Interviewer: What is the target, and where is the site?

Designer: It is D-ribose pyranase from Thermotoga petrophila. The site spans a helical surface, a loop and a neighbouring strand. Every structure and binding outcome here is computed, not measured.

Interviewer: The target sequence is: MKRVGILNSTISEMVANMGHTDMLAIVDMGFPIPDGAKKVDLVVDKGKPGLLEVVEVILKELEVEKIILAEEMNEKNPETRDLLINLVGKNNSNVKIEFVPHEEFKKISRTSKGFVRTGADRPYSNVILVSGVIF

The binder is a nanobody that starts as: QLQLVESGGGLVQAGGSLRLSCTASGSIFFGGWFRQGPGKEREFVASINVKNGSTYYADSVKGRFTISRDNAKNTLYLQMNSLKSEDTAVYYCAAIGKPGDPYSALHWGKGTRVTVSS

Predicted complex (target, then binder):
């Protein structure tokens, strides 16, 4: 059996298929995922799994050059924002962080390679991970 | 490129105080302090919304540390009171600059060392 890395087979496949600038949306339990989109639903219950623990696992194997967050997070969920900045900054100290209105976030997310639905229940607990290169 | 320069670190006895400063070479959108203690991973300390002044703190520092800003000087401050040996760390300023729409890169200072002796 796999010993390390992303153990979820569907998420592992999504990450393996991502090229430069491809996107992966990691979203809260209330986020409107488009019909027909590739979706991994991890929700067990409210808050389970949390956003940060899912992102941490994905960052084991995904090179991230930029993340996209909703501007509304700055007012409504600054704690999650700050913890995300610390987490992605440890992975890439030069990571770009883009804030957009939540309606624009939803539009951008439609072009992602897939969606990972978490149990996160704090407002605007969503992030788009934009793939970088390892070379 | 946004440059961040921290100052104010040093050696202090437990129960003492220090004030850290972080001066940015340009306007900032988001500002925060993070720290890395000996043998530990970097952790969040405090942040401030530059626009409205709202502040947020890690539980370990609430009531003892105060983050503030001077927008005219592009400077963030961290007032650290009632220091404990557990606060010994390299303290990093982090900021997101406003070089242009639609995004800004995350920038880190080089860090300033704080040592709290018993």
């Amino acid at each position: 059996m796999k010993r390390v890395g992303i153990l979820n087979s569907t998420i592992s496949e999504m990450v393996a298929n991502m090229g430069h600038t491809d996107m992966l949306a990691i979203v809260d339990m209330g986020f409107p995922i488009p019909d027909g989109a590739k979706k991994v639903d991890l929700v067990v219950d409210k808050g389970k799994p949390g956003l940060l623990e899912v992102v941490e696992v994905i960052l084991k194997e995904l090179e991230v050059e930029k993340i996209i967050l909703a501007e509304e997070m700055n007012e409504k969920n600054p704690e999650t924002r700050d913890l995300l900045i610390n987490l992605v900054g440890k992975n890439n100290s030069n990571v770009k962080i883009e804030f957009v209105p939540h309606e624009e976030f939803k539009k951008i997310s439609r072009t992602s390679k897939g969606f990972v639905r978490t149990g996160a229940d704090r407002p605007y607990s969503n992030v788009i991970l934009v793939s970088g290169v390892i070379f | 490129q946004l440059q961040l320069v921290e100052s104010g670190g040093g050696l202090v006895q437990a129960g003492g105080s220090l004030r850290l400063s972080c001066t940015a070479s340009g306007s900032i959108f988001f500002g925060g302090w993070f720290r890395q203690g000996p043998g530990k991973e970097r952790e969040f300390v405090a942040s401030i919304n530059v626009k409205n002044g709202s502040t947020y703190y890690a539980d370990s520092v609430k009531g003892r540390f105060t983050i503030s800003r001077d927008n005219a000087k592009n400077t963030l401050y961290l007032q650290m009171n009632s220091l404990k040996s557990e606060d010994t760390a390299v303290y990093y300023c982090a900021a997101i600059g406003k070089p242009g729409d639609p995004y800004s890169a995350l920038h880190w200072g080089k860090g300033t060392r704080v040592t709290v002796s018993s």

What happens in the first step, binder Phe29 to Tyr?

Designer: Phe29 rests against target Phe99. The mutation is predicted to be tolerated, with no clear gain, so Phe stays. Tyr29 instead touches and hydrogen-bonds to target Asn74, perhaps an even trade.

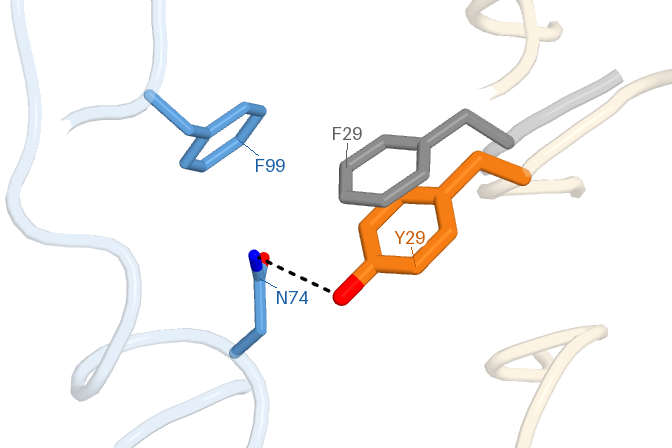
Binder Phe29 to Tyr, with the old side chain gray, the new one orange, and target Asn74 and Phe99 blue. Here and below, any dashes link polar atoms that lie close in one sampled model; a bond that most other predictions lack is treated as absent in the text.

Interviewer: And binder Leu106 to Phe?

Designer: Leu106 touches target Ile85, Val95 and Ile97, and forms a backbone hydrogen bond with Val95. The variant is predicted to bind better and becomes the best design so far. Phe106 gives up Val95 but reaches target Gly89, where the lack of a side chain may leave room for a ring. Binder Lys51 also gains a salt bridge to target Glu75.

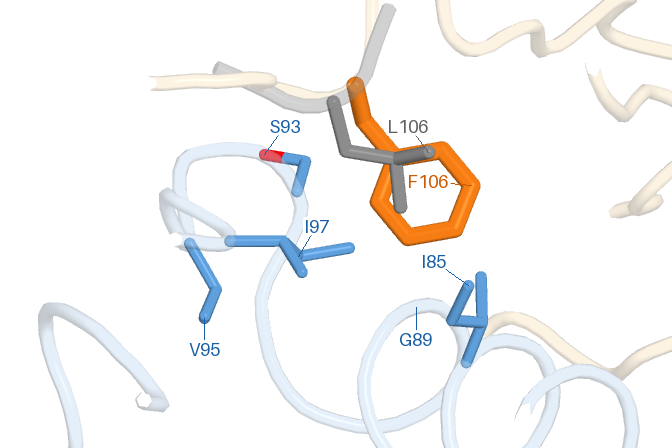
Binder Leu106 to Phe, with target Ile85, Gly89, Val95 and Ile97.

Interviewer: What about binder Tyr103 to Glu with Ser104 to Leu?

Designer: Tyr103 lies against target Lys66, while Ser104 pairs its backbone with that of target Ile97. The predicted effect is about neutral, and neither mutation is kept. Glu103 forms a salt bridge with target Lys96, and Leu104 adds packing against Ile97 and Phe99. Gains and costs may cancel, but this step cannot separate them.

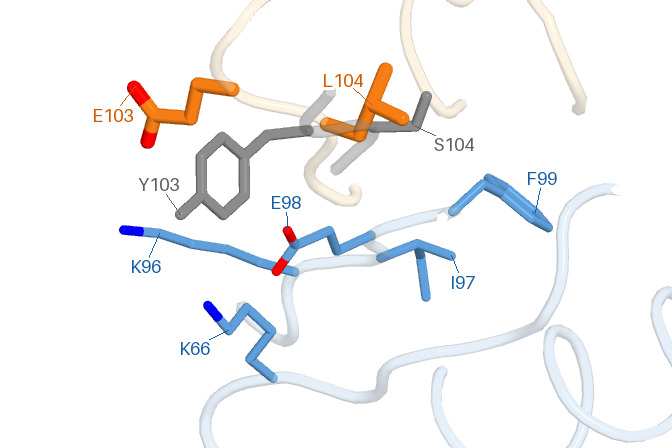
Binder Tyr103 to Glu and Ser104 to Leu, with target Lys66, Lys96, Ile97 and Phe99.

Interviewer: And binder Tyr103 to Lys with Ala105 to Phe?

Designer: Tyr103 contacts target Lys66, and Ala105 contacts target Lys96. The pair is predicted to be severely damaging and is dropped. No reliable binding pose emerges. A positive charge near those lysines, the added bulk, or both could be responsible.

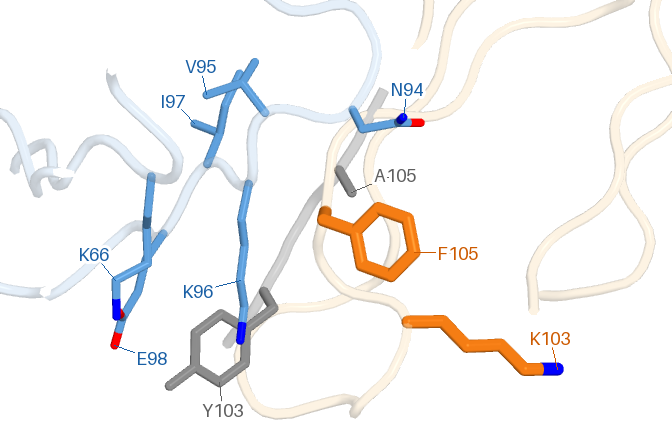
Binder Tyr103 to Lys and Ala105 to Phe, with target Lys66, Lys96 and Glu98.

Interviewer: How does binder Ser47 to Thr fare?

Designer: Ser47 hydrogen-bonds to target Asn86. The variant underperforms badly in silico, so Ser stays. The binder's placement becomes uncertain. Thr retains a hydroxyl, so its extra methyl may be what fits poorly against the helix.

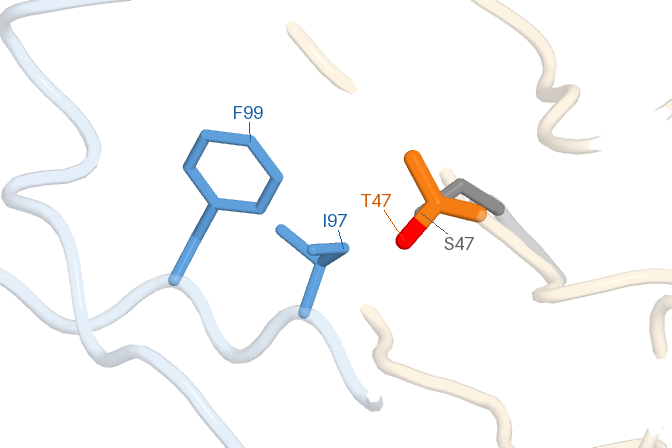
Binder Ser47 to Thr, with the old binder overlaid on the new pose, and target Ile97 and Phe99.

Interviewer: What about binder Phe30 to Leu?

Designer: Phe30 covers Asp82, Ile85 and Asn86 on the target helix. The predicted effect is strongly negative, and Phe is retained. There is no trustworthy pose to inspect, but a smaller, branched side chain probably cannot replace the ring's broad face.

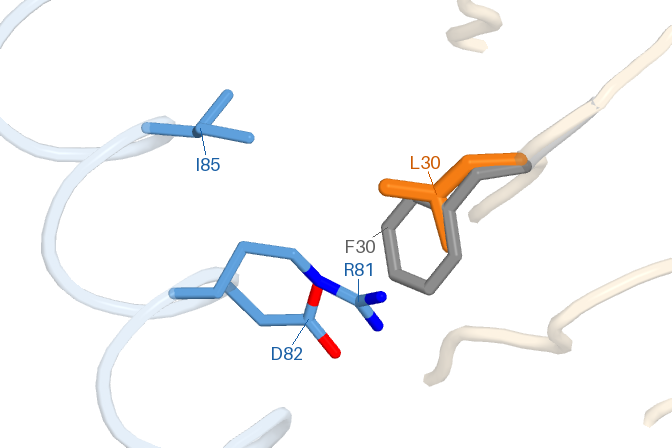
Binder Phe30 to Leu, with the old binder overlaid on the new pose, and target Arg81, Asp82 and Ile85.

Interviewer: And binder Phe29 to Glu?

Designer: In the best design so far, Phe29 leans on target Arg81. The mutation is predicted to impair binding greatly and is discarded. Glu could in principle pair with arginine, yet no convincing complex results. Repulsion from the site's acidic residues is one possibility.

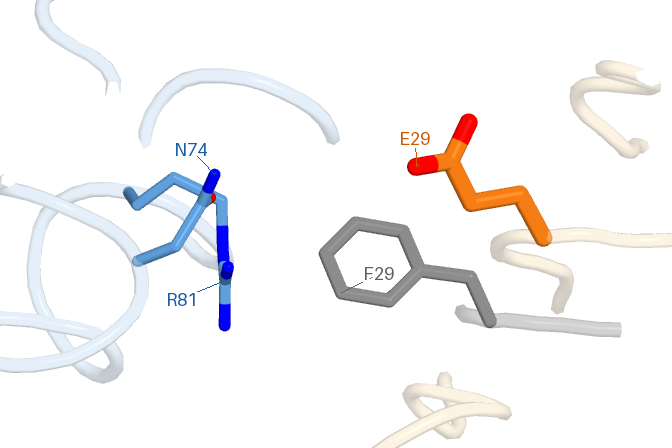
Binder Phe29 to Glu, with target Asn74 and Arg81.

Interviewer: What comes of binder Ile96 to Leu with Ser104 to Leu?

Designer: Ile96 touches target Ile85 and Ile97, and Ser104 has its backbone bond to Ile97. This pair outperforms the best design so far in silico, and both mutations carry forward. Leu96 keeps the same partners, while Leu104 keeps the bond and adds contact with target Phe99. More hydrophobic burial may help, though this step alone credits neither mutation.

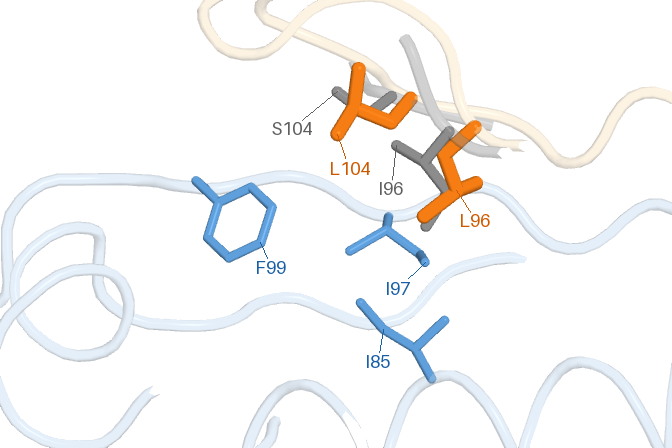
Binder Ile96 to Leu and Ser104 to Leu, with target Ile85, Ile97 and Phe99.

Interviewer: And binder Leu104 to Ser, on its own?

Designer: Leu104 bonds to the backbone of target Ile97 and sits against Phe99. The reversion is predicted to bind worse, so Leu stays. Ser retains the bond but loses the packing, and new backbone bonds nearby do not compensate. That suggests the leucine side chain itself contributes.

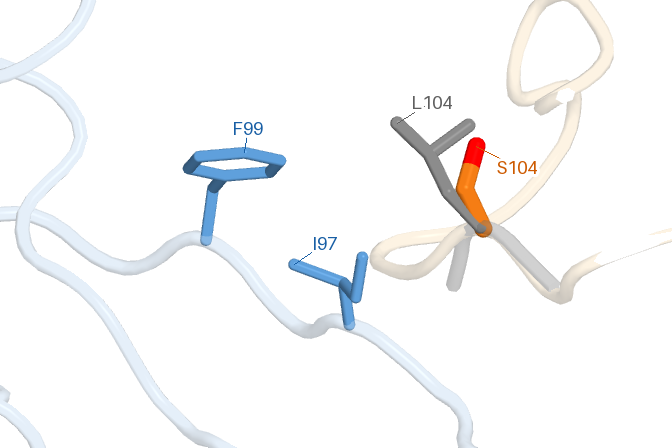
Binder Leu104 to Ser, with target Ile97 and Phe99.

Interviewer: How about binder Phe30 to Tyr?

Designer: Phe30 still lies across target Asp82, Ile85 and Asn86. The predicted effect is negative, and Phe remains. Tyr keeps those contacts and adds hydrogen bonds to Asn86 and the Asp82 backbone, while binder Tyr103 loses contact with target Lys66 and Glu98. The new bonds may not repay the cost of stripping water from the hydroxyl.

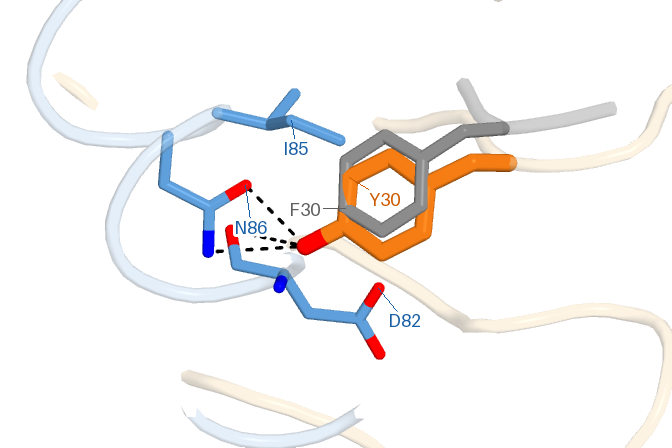
Binder Phe30 to Tyr, with target Asp82, Ile85 and Asn86.

Interviewer: What does binder Lys51 to Tyr do?

Designer: Lys51 has no persistent target contact at this stage. The mutation is predicted to impair binding and is not kept. Tyr finds no stable partner either, so local contacts do not explain the result. Losing a longer-range attraction to target Glu75 might matter.

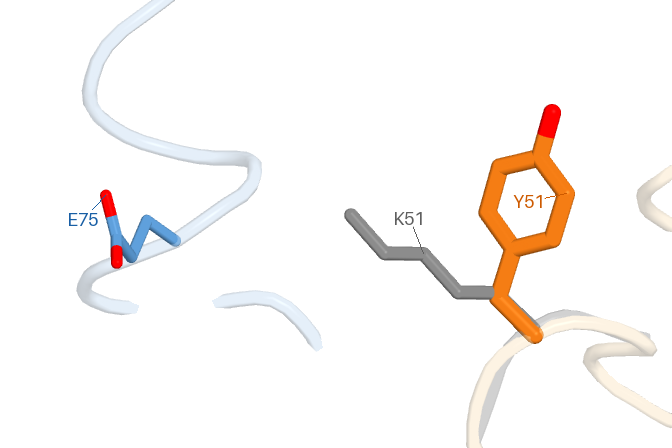
Binder Lys51 to Tyr, with target Glu75.

Interviewer: And binder Leu104 to Ser with Phe106 to Leu?

Designer: Leu104 engages target Ile97 and Phe99, and Phe106 covers target Ile85 and Gly89. The variant underperforms slightly in silico and is set aside. Ser104 loses the Phe99 contact, and Leu106 regains its backbone bond with target Val95. The binder also shifts, moving its Phe30 onto target Asn74, Arg81 and Phe99. That alternative fit may soften the loss.

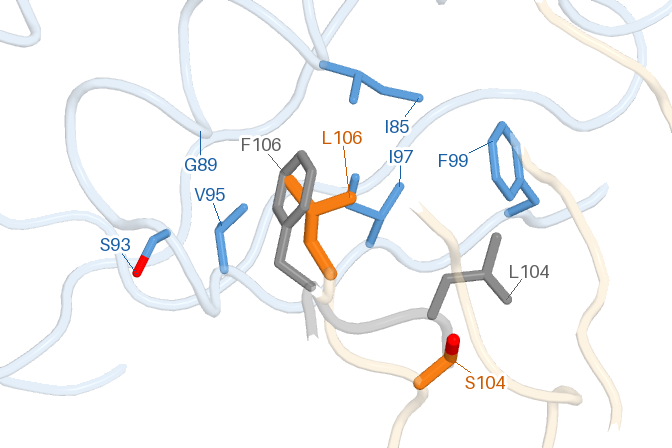
Binder Leu104 to Ser and Phe106 to Leu, with target Ile85, Gly89, Val95, Ile97 and Phe99.

Interviewer: What about binder Ser47 to His?

Designer: Ser47 holds its hydrogen bond to target Asn86. His is predicted to be highly damaging, so Ser stays, and the variant cannot be placed reliably. As with Thr, the likely problem is too little room for a larger side chain.

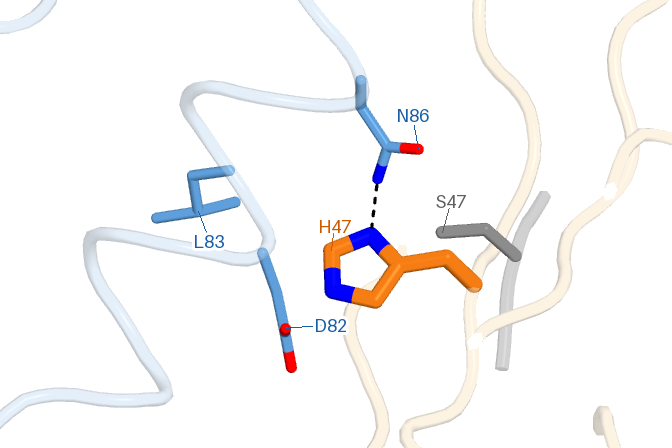
Binder Ser47 to His, with target Asp82, Leu83 and Asn86.

Interviewer: And binder Phe29 to Asn?

Designer: Phe29 now has no lasting contact with the target. The mutation is predicted to be advantageous and is kept. Asn29 has no regular partner either, although binder Tyr103 leaves target Lys66 and hydrogen-bonds to target Lys96. The contacts offer no direct explanation; an effect on loop shape is possible.

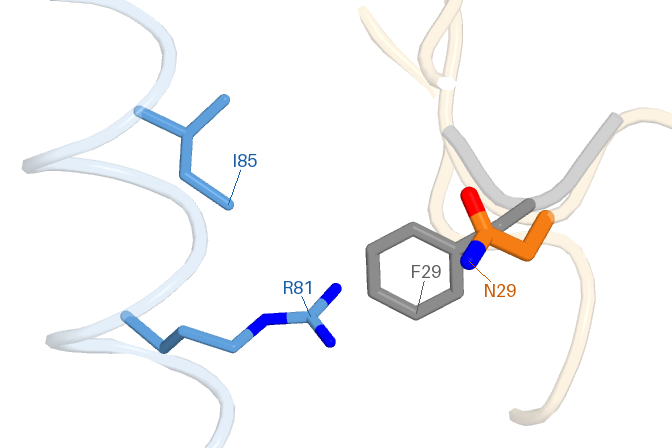
Binder Phe29 to Asn, with target Arg81 and Ile85.

Interviewer: Which design is best overall?

Designer: The one combining Phe29 to Asn, Ile96 to Leu, Ser104 to Leu and Leu106 to Phe. It is predicted to bind far better than the start, with a confidently modelled interface.

Its sequence is: QLQLVESGGGLVQAGGSLRLSCTASGSINFGGWFRQGPGKEREFVASINVKNGSTYYADSVKGRFTISRDNAKNTLYLQMNSLKSEDTAVYYCAALGKPGDPYLAFHWGKGTRVTVSS

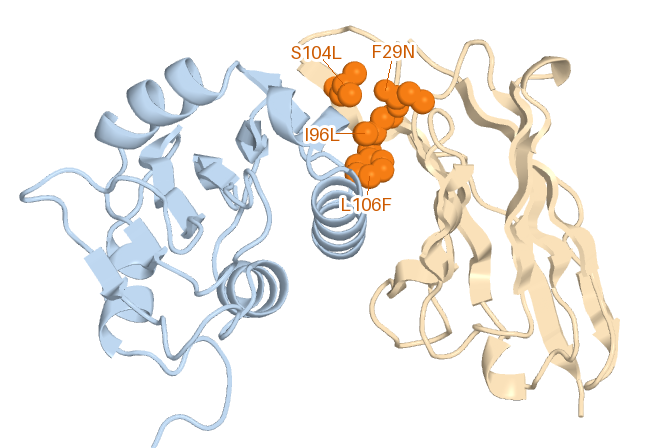
The final complex, with the target pale blue, the binder pale orange and side chains that differ from the start as orange spheres.

Interviewer: So what does this target want from a binder?

Designer: The predictions favor hydrophobic cover across helix and strand: binder Phe30 and Phe106 against target Ile85, binder Leu96 between target Ile85 and Ile97, and binder Leu104 against target Phe99, with its backbone paired to Ile97. Polar contacts surround these. Binder Ser47 bonds to target Asn86, binder Asn49 and Tyr56 to target Asp82, binder Lys51 to target Glu75, and binder Tyr103 to target Lys96.

On the binder, they favor a small Ser at 47, Phe over Leu or Tyr at 30, Lys over Tyr at 51, and neutral, polar Asn at 29. They argue against Glu at 29 and against combining Lys103 with Phe105. Extra hydrogen bonds or salt bridges do not by themselves ensure better predicted binding.